Editing a minibinder against an EthD family reductase

The target is an EthD family reductase from Sphingomonas.

Target sequence: MYILTITFANSTGATFDFDYFRNDHLPKIGRAFGPYGLGYASVLRGEEGVDGKAPPYFATVILSFREESGARDALASGDGQALLDDMAAFTNTKPVLQFNTPVA

Starting binder sequence: SEAAEKVRASVEALAEKAEEAREQLQRLIDSGAPLSLEWFELEQQLLFNRLVARSYEDDPDVSEDAKQRFADILEKVNELLETLEEAMAEAAAQ

Backbone model:
């Protein structure tokens, strides 16, 4: 299992259209990345830091792939690059993208 | 065409994932597995597979043959979700 995480840091003026992401962007992810072994996507809304302050991240996306090669190839593909370009439709921020492996 | 090849690849991926989910569900049932994160992860996989398959229902760029294949996958996924829900309820009652 190989996990692509996409984190959106909370900053002044940052916006994220969760309705567009859920209804429009997420199906595009599934269509394009399914053939690369994407199992599911999870989208988290940042509510609050555990210290009671504004959340450090207002959104987190988790993409679970079967294998490392699938995750890397999906992101590098023409459709993967088009999905990155589509981010302007739902956010005015630049996320951090990271590959991860499960520890447990 | 390239577009048609991508749709075919998506059909194949969804069909493969539905069959893998069926096999995993059967293993959980046969083993008498207690309710765990494994059951919930399987549910998430099926719900996501359904979301993707449904996105093709009214897509004007998808052939009727491909739409039928997605509809067949949807039927399988919905049946698996019903079975999963029942099995999770039984596992929770143990």
């Amino acid at each position: 299992m190989y996990i692509l995480t996409i984190t959106f840091a909370n900053s002044t003026g940052a916006t994220f259209d969760f309705d567009y992401f859920r209804n429009d962007h997420l199906p595009k992810i599934g269509r394009a990345f399914g053939p690369y072994g994407l199992g599911y996507a999870s989208v988290l809304r940042g509510e609050e830091g555990v210290d009671g302050k504004a959340p450090p991240y207002f959104a987190t996306v988790i993409l679970s792939f079967r294998e490392e090669s699938g995750a890397r190839d999906a992101l590098a593909s023409g459709d993967g690059q088009a999905l990155l370009d589509d981010m302007a439709a739902f956010t005015n921020t630049k996320p951090v993208l990271q590959f991860n492996t499960p520890v447990a | 065409s390239e577009a048609a090849e991508k749709v075919r690849a998506s059909v194949e991926a969804l069909a493969e994932k539905a069959e893998e989910a069926r096999e995993q569900l059967q293993r959980l049932i046969d083993s008498g597995a207690p309710l765990s994160l494994e059951w919930f992860e399987l549910e998430q996989q099926l719900l996501f597979n359904r979301l993707v398959a449904r996105s093709y229902e009214d897509d004007p760029d998808v052939s009727e043959d491909a739409k039928q294949r997605f509809a067949d996958i949807l039927e399988k996924v919905n049946e698996l979700l019903e079975t999963l829900e029942e099995a999770m309820a039984e596992a929770a009652a143990q």

All structures and effects on binding described here are computed, and none has been tested by experiment.

1. With E16D/L51H, the binder is predicted to bind the target less tightly than the starting design. In binder helix 1, E16 only grazes target R66, and the shorter aspartate makes no lasting contact. In helix 2, L51 rests against target L26 and P27. Histidine keeps these contacts, adds packing against target R22 and hydrogen-bonds to its backbone. A polar ring may suit this nonpolar patch less well than leucine, but the effects of the two edits cannot be separated. The starting sequence remains the working design.

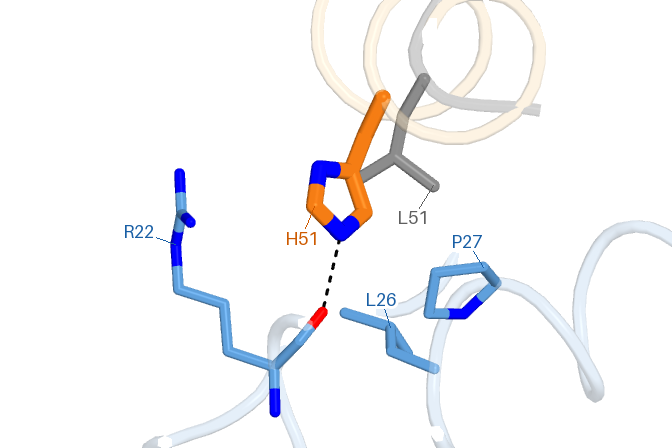
Binder edit L51H beside target R22, L26 and P27, with the old side chain in gray, the new one in orange and target residues in blue. These views use one predicted model apiece and draw its polar contacts as dashes; the text goes by what most predictions agree on, which may be fewer bonds.

2. Taken on its own, F48L is predicted to disfavor binding. From helix 2, F48 spans target L26, G30, L38, Y40 and A41, whereas leucine reaches only L38, Y40 and A41. Helix 1 also loses contacts with target G34, P35 and D79. The broad aromatic ring probably fills this surface better and helps seat the whole binder, so F48 stays.

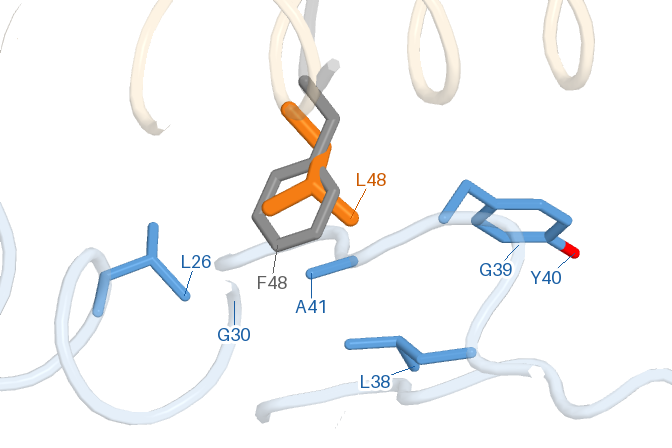
Binder edit F48L with target L26, G30, L38, G39, Y40 and A41.

3. Modeling suggests that, upon S55W, the binder loses a great deal of affinity. S55, in helix 2, lies against target P27 and hydrogen-bonds to target R31 through both its backbone and its side chain. The variant cannot be placed reliably on the target, so its contacts are unknown. A likely explanation is that tryptophan is too bulky for a site suited to a small hydroxyl group. The edit is dropped.

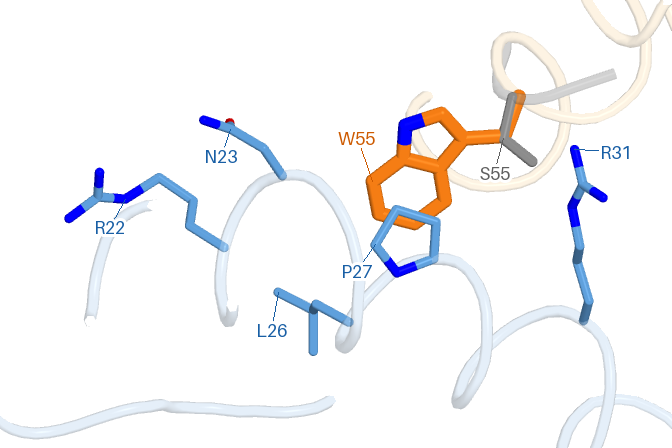
Binder edit S55W, laid onto the earlier design's pose, with target R22, N23, L26, P27 and R31.

4. With K17W, the binder is predicted to bind more tightly. K17, in helix 1, hydrogen-bonds to the backbone of target G34 and L38. Tryptophan keeps a bond to the L38 backbone and lies across target G37, L38, G39 and R66, although binder F48 loses touch with target L26. The indole offers both a wide packing face and a hydrogen-bond donor, which plausibly explains the gain. K17W enters the working design.

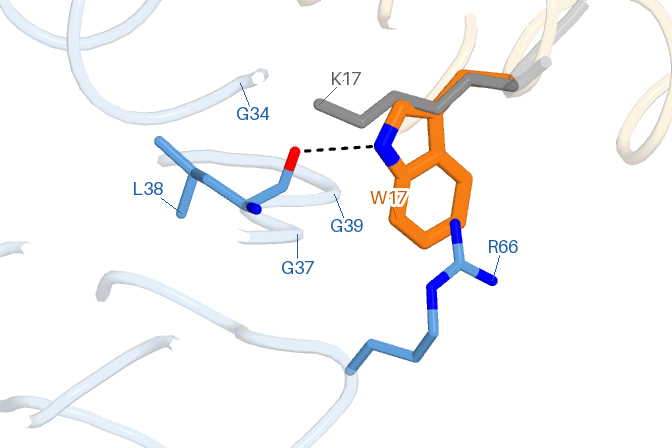
Binder edit K17W with target G34, G37, L38, G39 and R66.

5. Taken on its own, W17F is expected to weaken binding. Phenylalanine holds no persistent contact, giving up both the packing across target G37, L38, G39 and R66 and the bond to the L38 backbone. Elsewhere, binder F48 regains target L26 and binder N49 bonds to the backbone of target G39, without making up the loss. An aromatic ring alone seems insufficient: the size of the indole, its NH group or both appear to matter. W17 stays.

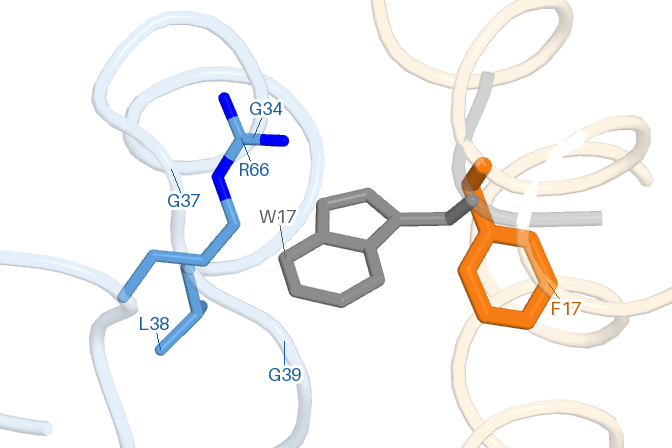
Binder edit W17F with target G34, G37, L38, G39 and R66.

6. Modeling suggests that Q44M/S55L costs the binder much of its affinity. Both positions lie in helix 2, where Q44 meets target Y40 and S55 engages target P27 and R31. No dependable bound arrangement emerges for the variant. As in step 3, a larger side chain replaces the serine hydroxyl, which points to position 55, although Q44M may contribute. Neither edit is kept.

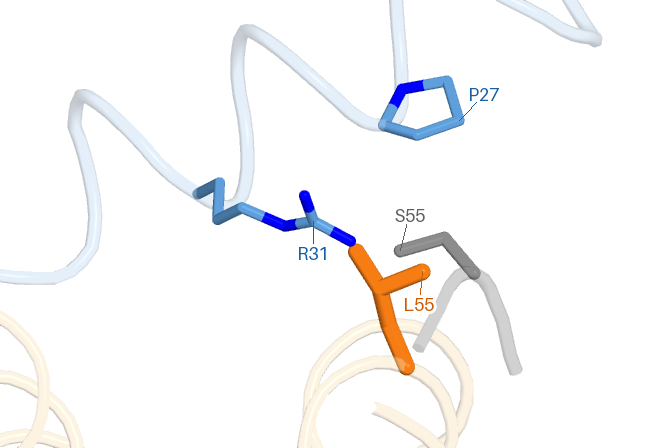
Binder edit S55L with target P27 and R31.

7. With L51Q, the binder is predicted to bind less tightly. Glutamine keeps the contact with target P27 and bonds to the backbone of target R22, but it gives up target L26, and binder S55 slips off P27. Both polar replacements at position 51 have now gained a bond to R22 in designs that fare worse. This suggests that the bond does not repay the loss of leucine's nonpolar surface. L51 stays.

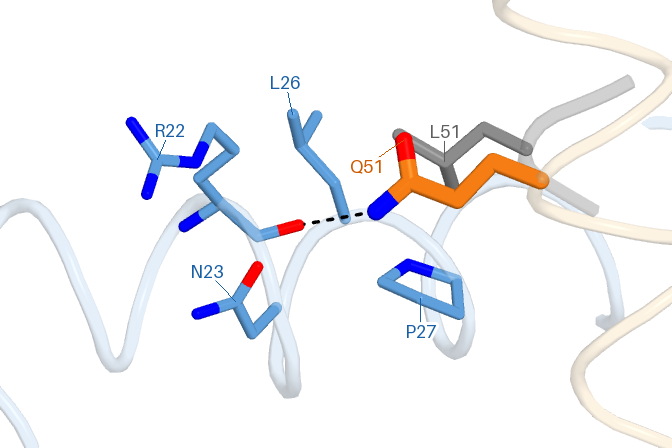
Binder edit L51Q with target R22, N23, L26 and P27.

8. Taken on its own, S10G is computed to disfavor binding. S10, in helix 1, only brushes target R31 and P35, and glycine brushes P35 alone. Other contacts shift more: binder A13 leaves target G34 and P35 and binder Q44 leaves target Y40, while binder F48 gains target L26 and binder Y56 bonds to the backbone of target R31. Glycine tends to destabilize helices and may unsettle this one. The edit is discarded.

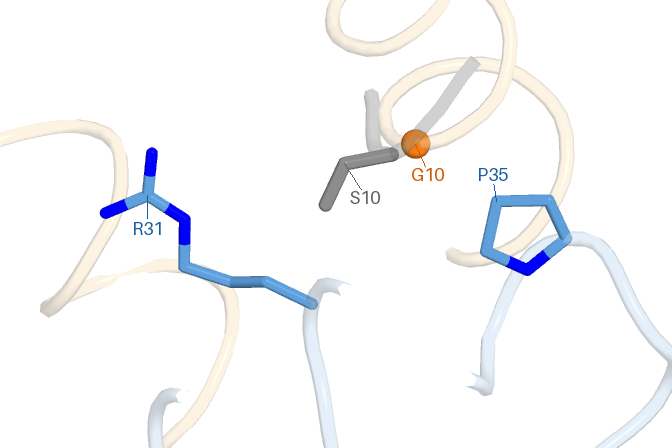
Binder edit S10G with target R31 and P35.

9. Modeling suggests that, upon A9L/A13E, the binder loses affinity. In helix 1, L9 touches target P35 as alanine does. E13 exchanges alanine's contacts with target G34 and P35 for packing against G37 and a salt bridge to R66. Binder S10 and F48 gain contacts, but binder Q44, V52 and S55 lose packing against target Y40, R31 and P27, respectively. The larger side chains may shift how the binder sits, though neither edit can be blamed alone. Both alanines stay.

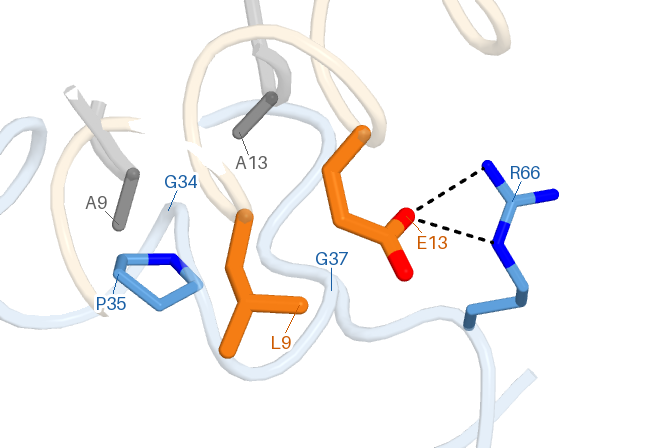
Binder edits A9L/A13E with target G34, P35, G37 and R66.

10. With L14Y, the binder is predicted to bind more tightly. L14, in helix 1, has no stable contact with the target. Tyrosine reaches target G30 and G34 and hydrogen-bonds to the G30 backbone. Glycines leave the backbone of a helix exposed, which probably suits a flat ring tipped with a hydroxyl. Binder F48 also regains target L26, while binder A13 and S55 lose packing against target P35 and P27, respectively. L14Y joins K17W in the working design.

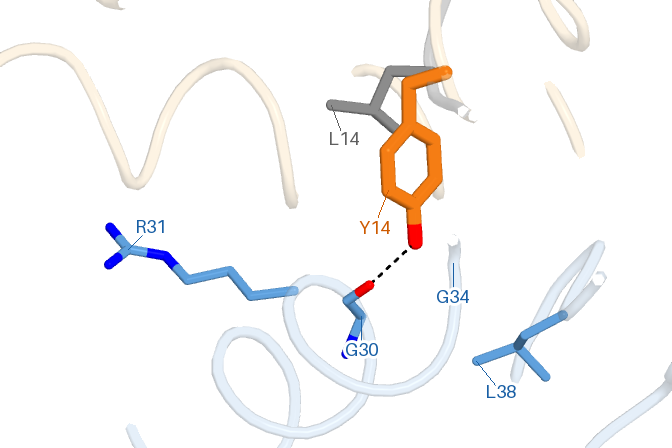
Binder edit L14Y with target G30, R31, G34 and L38.

11. Taken on its own, E23Q is predicted to be neutral for binding. Neither glutamate nor glutamine at this helix 1 position makes sustained contact with the target, so removing the charge presumably matters little. Binder V52 loses its contact with target R31 at no evident cost. The working design keeps E23.

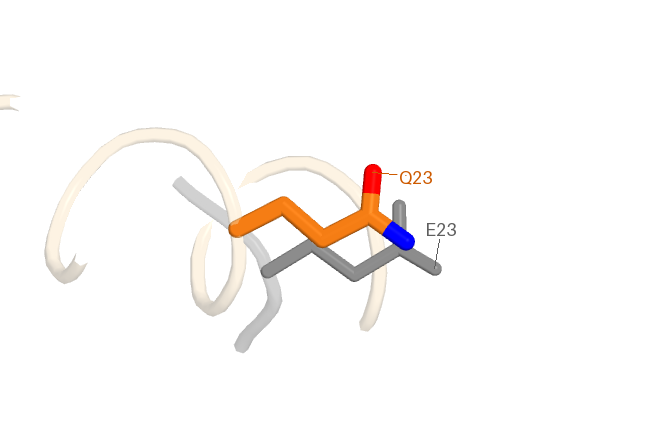
Binder edit E23Q, with no target residue near enough to be drawn.

12. Modeling suggests that, upon K6L/S10N, the binder gains affinity. In helix 1, position 6 trades a salt bridge to target D79 for nonpolar contact with target P35. N10 lies against target R31 and bonds to its backbone, where serine makes only glancing contact. Binder A13, F48 and V52 lose packing against target G34, L26 and R31, respectively. Exposed salt bridges often contribute little, so the trade may be favorable, but the credit belongs to the pair. Both edits are carried forward.

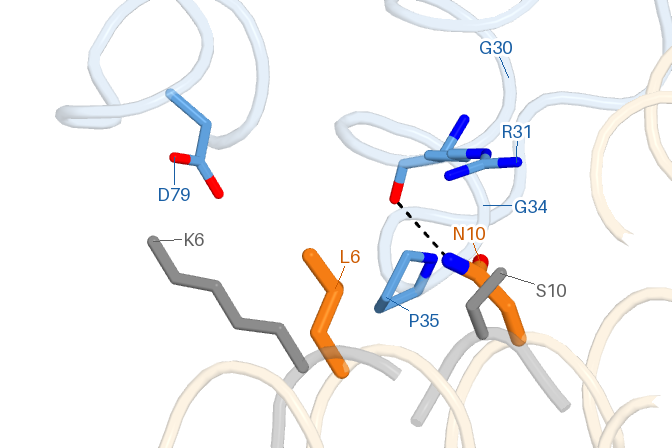
Binder edits K6L/S10N with target G30, R31, G34, P35 and D79.

13. With A9K/A89E, the binder is predicted to bind about as tightly as before. Lysine at position 9 preserves alanine's contact with target P35, and position 89, in helix 3, stays clear of the target with either residue. The new charges find no partners across the interface, which fits the unchanged outcome. Neither edit is adopted.

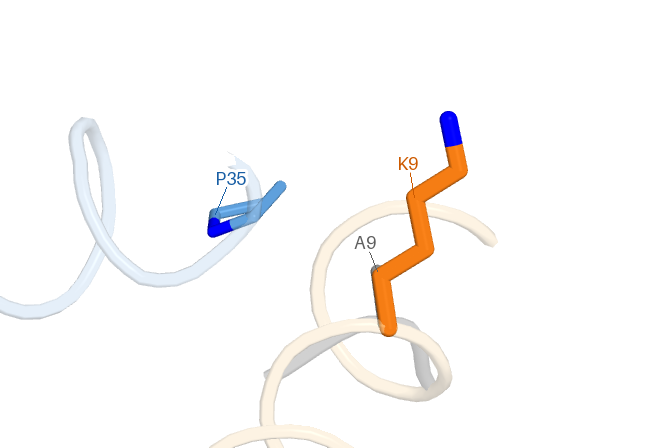
Binder edit A9K with target P35.

14. Taken on its own, A9K is also predicted to be neutral for binding, so the previous step is unlikely to conceal opposing effects. Contact with target P35 again persists, perhaps because the hydrocarbon part of lysine can stand in for alanine's methyl group. The working design retains A9.

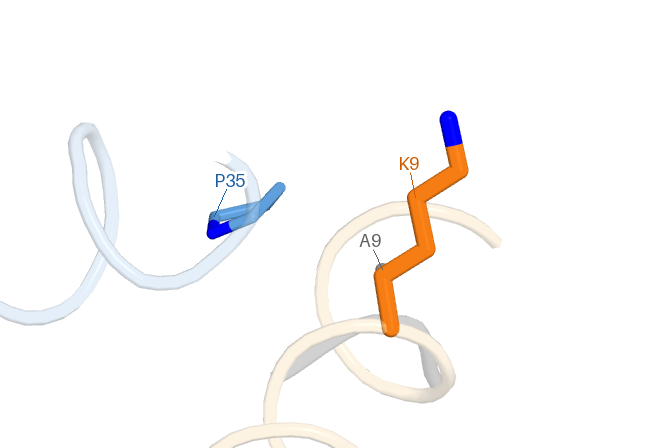
Binder edit A9K beside target P35.

15. Modeling suggests that, upon L6D/E20P, affinity falls sharply. Aspartate scarcely reaches target P35, against which leucine rests, and proline removes the salt bridge from binder E20 to target R66. Proline also lacks the backbone NH needed for helical hydrogen bonding and may distort helix 1. A new contact between binder N10 and target P35 does not compensate. Either edit could account for much of the loss, and both are dropped.

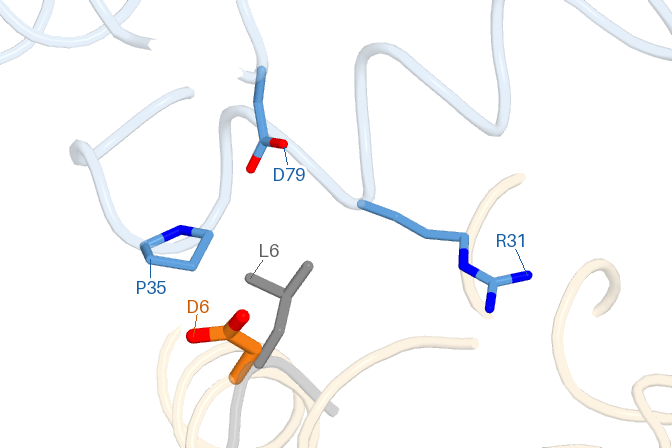
Binder edit L6D with target R31, P35 and D79.

16. With A13V, the binder is predicted to bind less tightly. In the working design A13 only skims target G34. Valine packs against it, but neighboring binder Y14 loses its packing against target G30. The branched side chain may hold helix 1 away from the target, gaining one contact at the expense of a more useful one. A preference for a small residue here would also fit step 9. A13 stays.

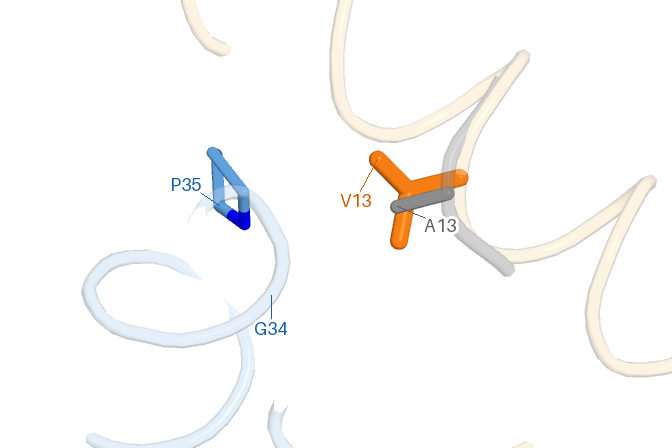
Binder edit A13V with target G34 and P35.

17. Taken on its own, L74I is expected to leave binding about the same. Position 74 lies in helix 3, and neither leucine nor isoleucine engages the target. Exchanging similar nonpolar residues away from the interface apparently leaves the binding surface undisturbed. The working design keeps L74.

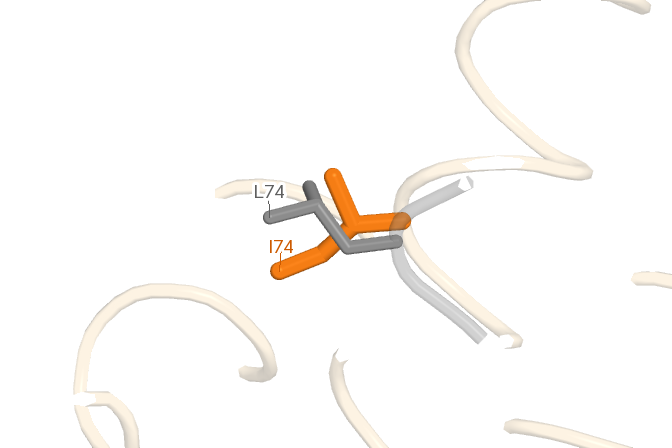
Binder edit L74I, with no target residue near enough to be drawn.

The best design overall carries K6L/S10N/L14Y/K17W. It is predicted to bind far better than the starting design, and its interface is modeled with confidence.

Final binder sequence: SEAAELVRANVEAYAEWAEEAREQLQRLIDSGAPLSLEWFELEQQLLFNRLVARSYEDDPDVSEDAKQRFADILEKVNELLETLEEAMAEAAAQ

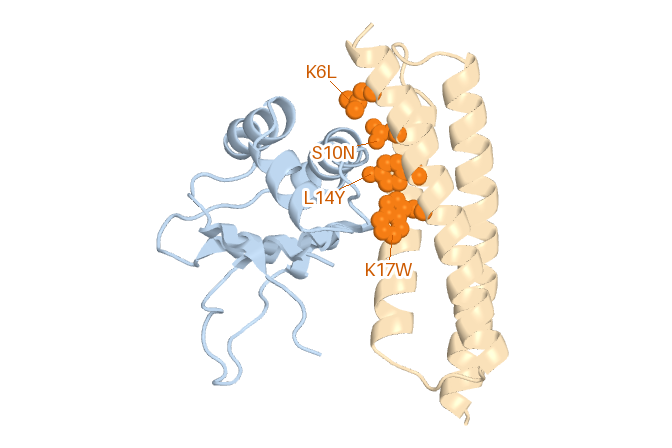
The whole final complex, with the target in pale blue, the binder in pale orange and the side chains that differ from the start as orange spheres.

The predictions favor a binder whose first two helices cover the target from L26 to S42, combining close packing with hydrogen bonds to exposed backbone. On helix 1, they favor large aromatic residues that can also donate a hydrogen bond: Y14 over target G30 and G34, and W17 over target L38, G39 and R66. Nonpolar L6 against target P35 and the amide of N10 at target R31 are favored as a pair. Binder E20 supplies a salt bridge to target R66, position 13 does best as alanine among the residues tried, and position 9 accepts alanine or lysine.

On helix 2, the predictions favor the original residues. Aromatic F48 covers target G30, L38, Y40 and A41, nonpolar L51 meets target L26 and P27, and small, polar S55 hydrogen-bonds to target R31. In the final model, binder Q44 also engages target Y40 and S42, binder V52 touches target G30, and binder Y56 and D59 meet target R31 through packing and a salt bridge, although no step isolates these residues.

The changes to avoid are smaller side chains at binder positions 17 and 48, polar ones at 51, added bulk at 13 and especially 55, glycine at 10, and the combination of aspartate at 6 with proline at 20. A new hydrogen bond or salt bridge does not by itself improve predicted binding, and it must be weighed against the packing it displaces.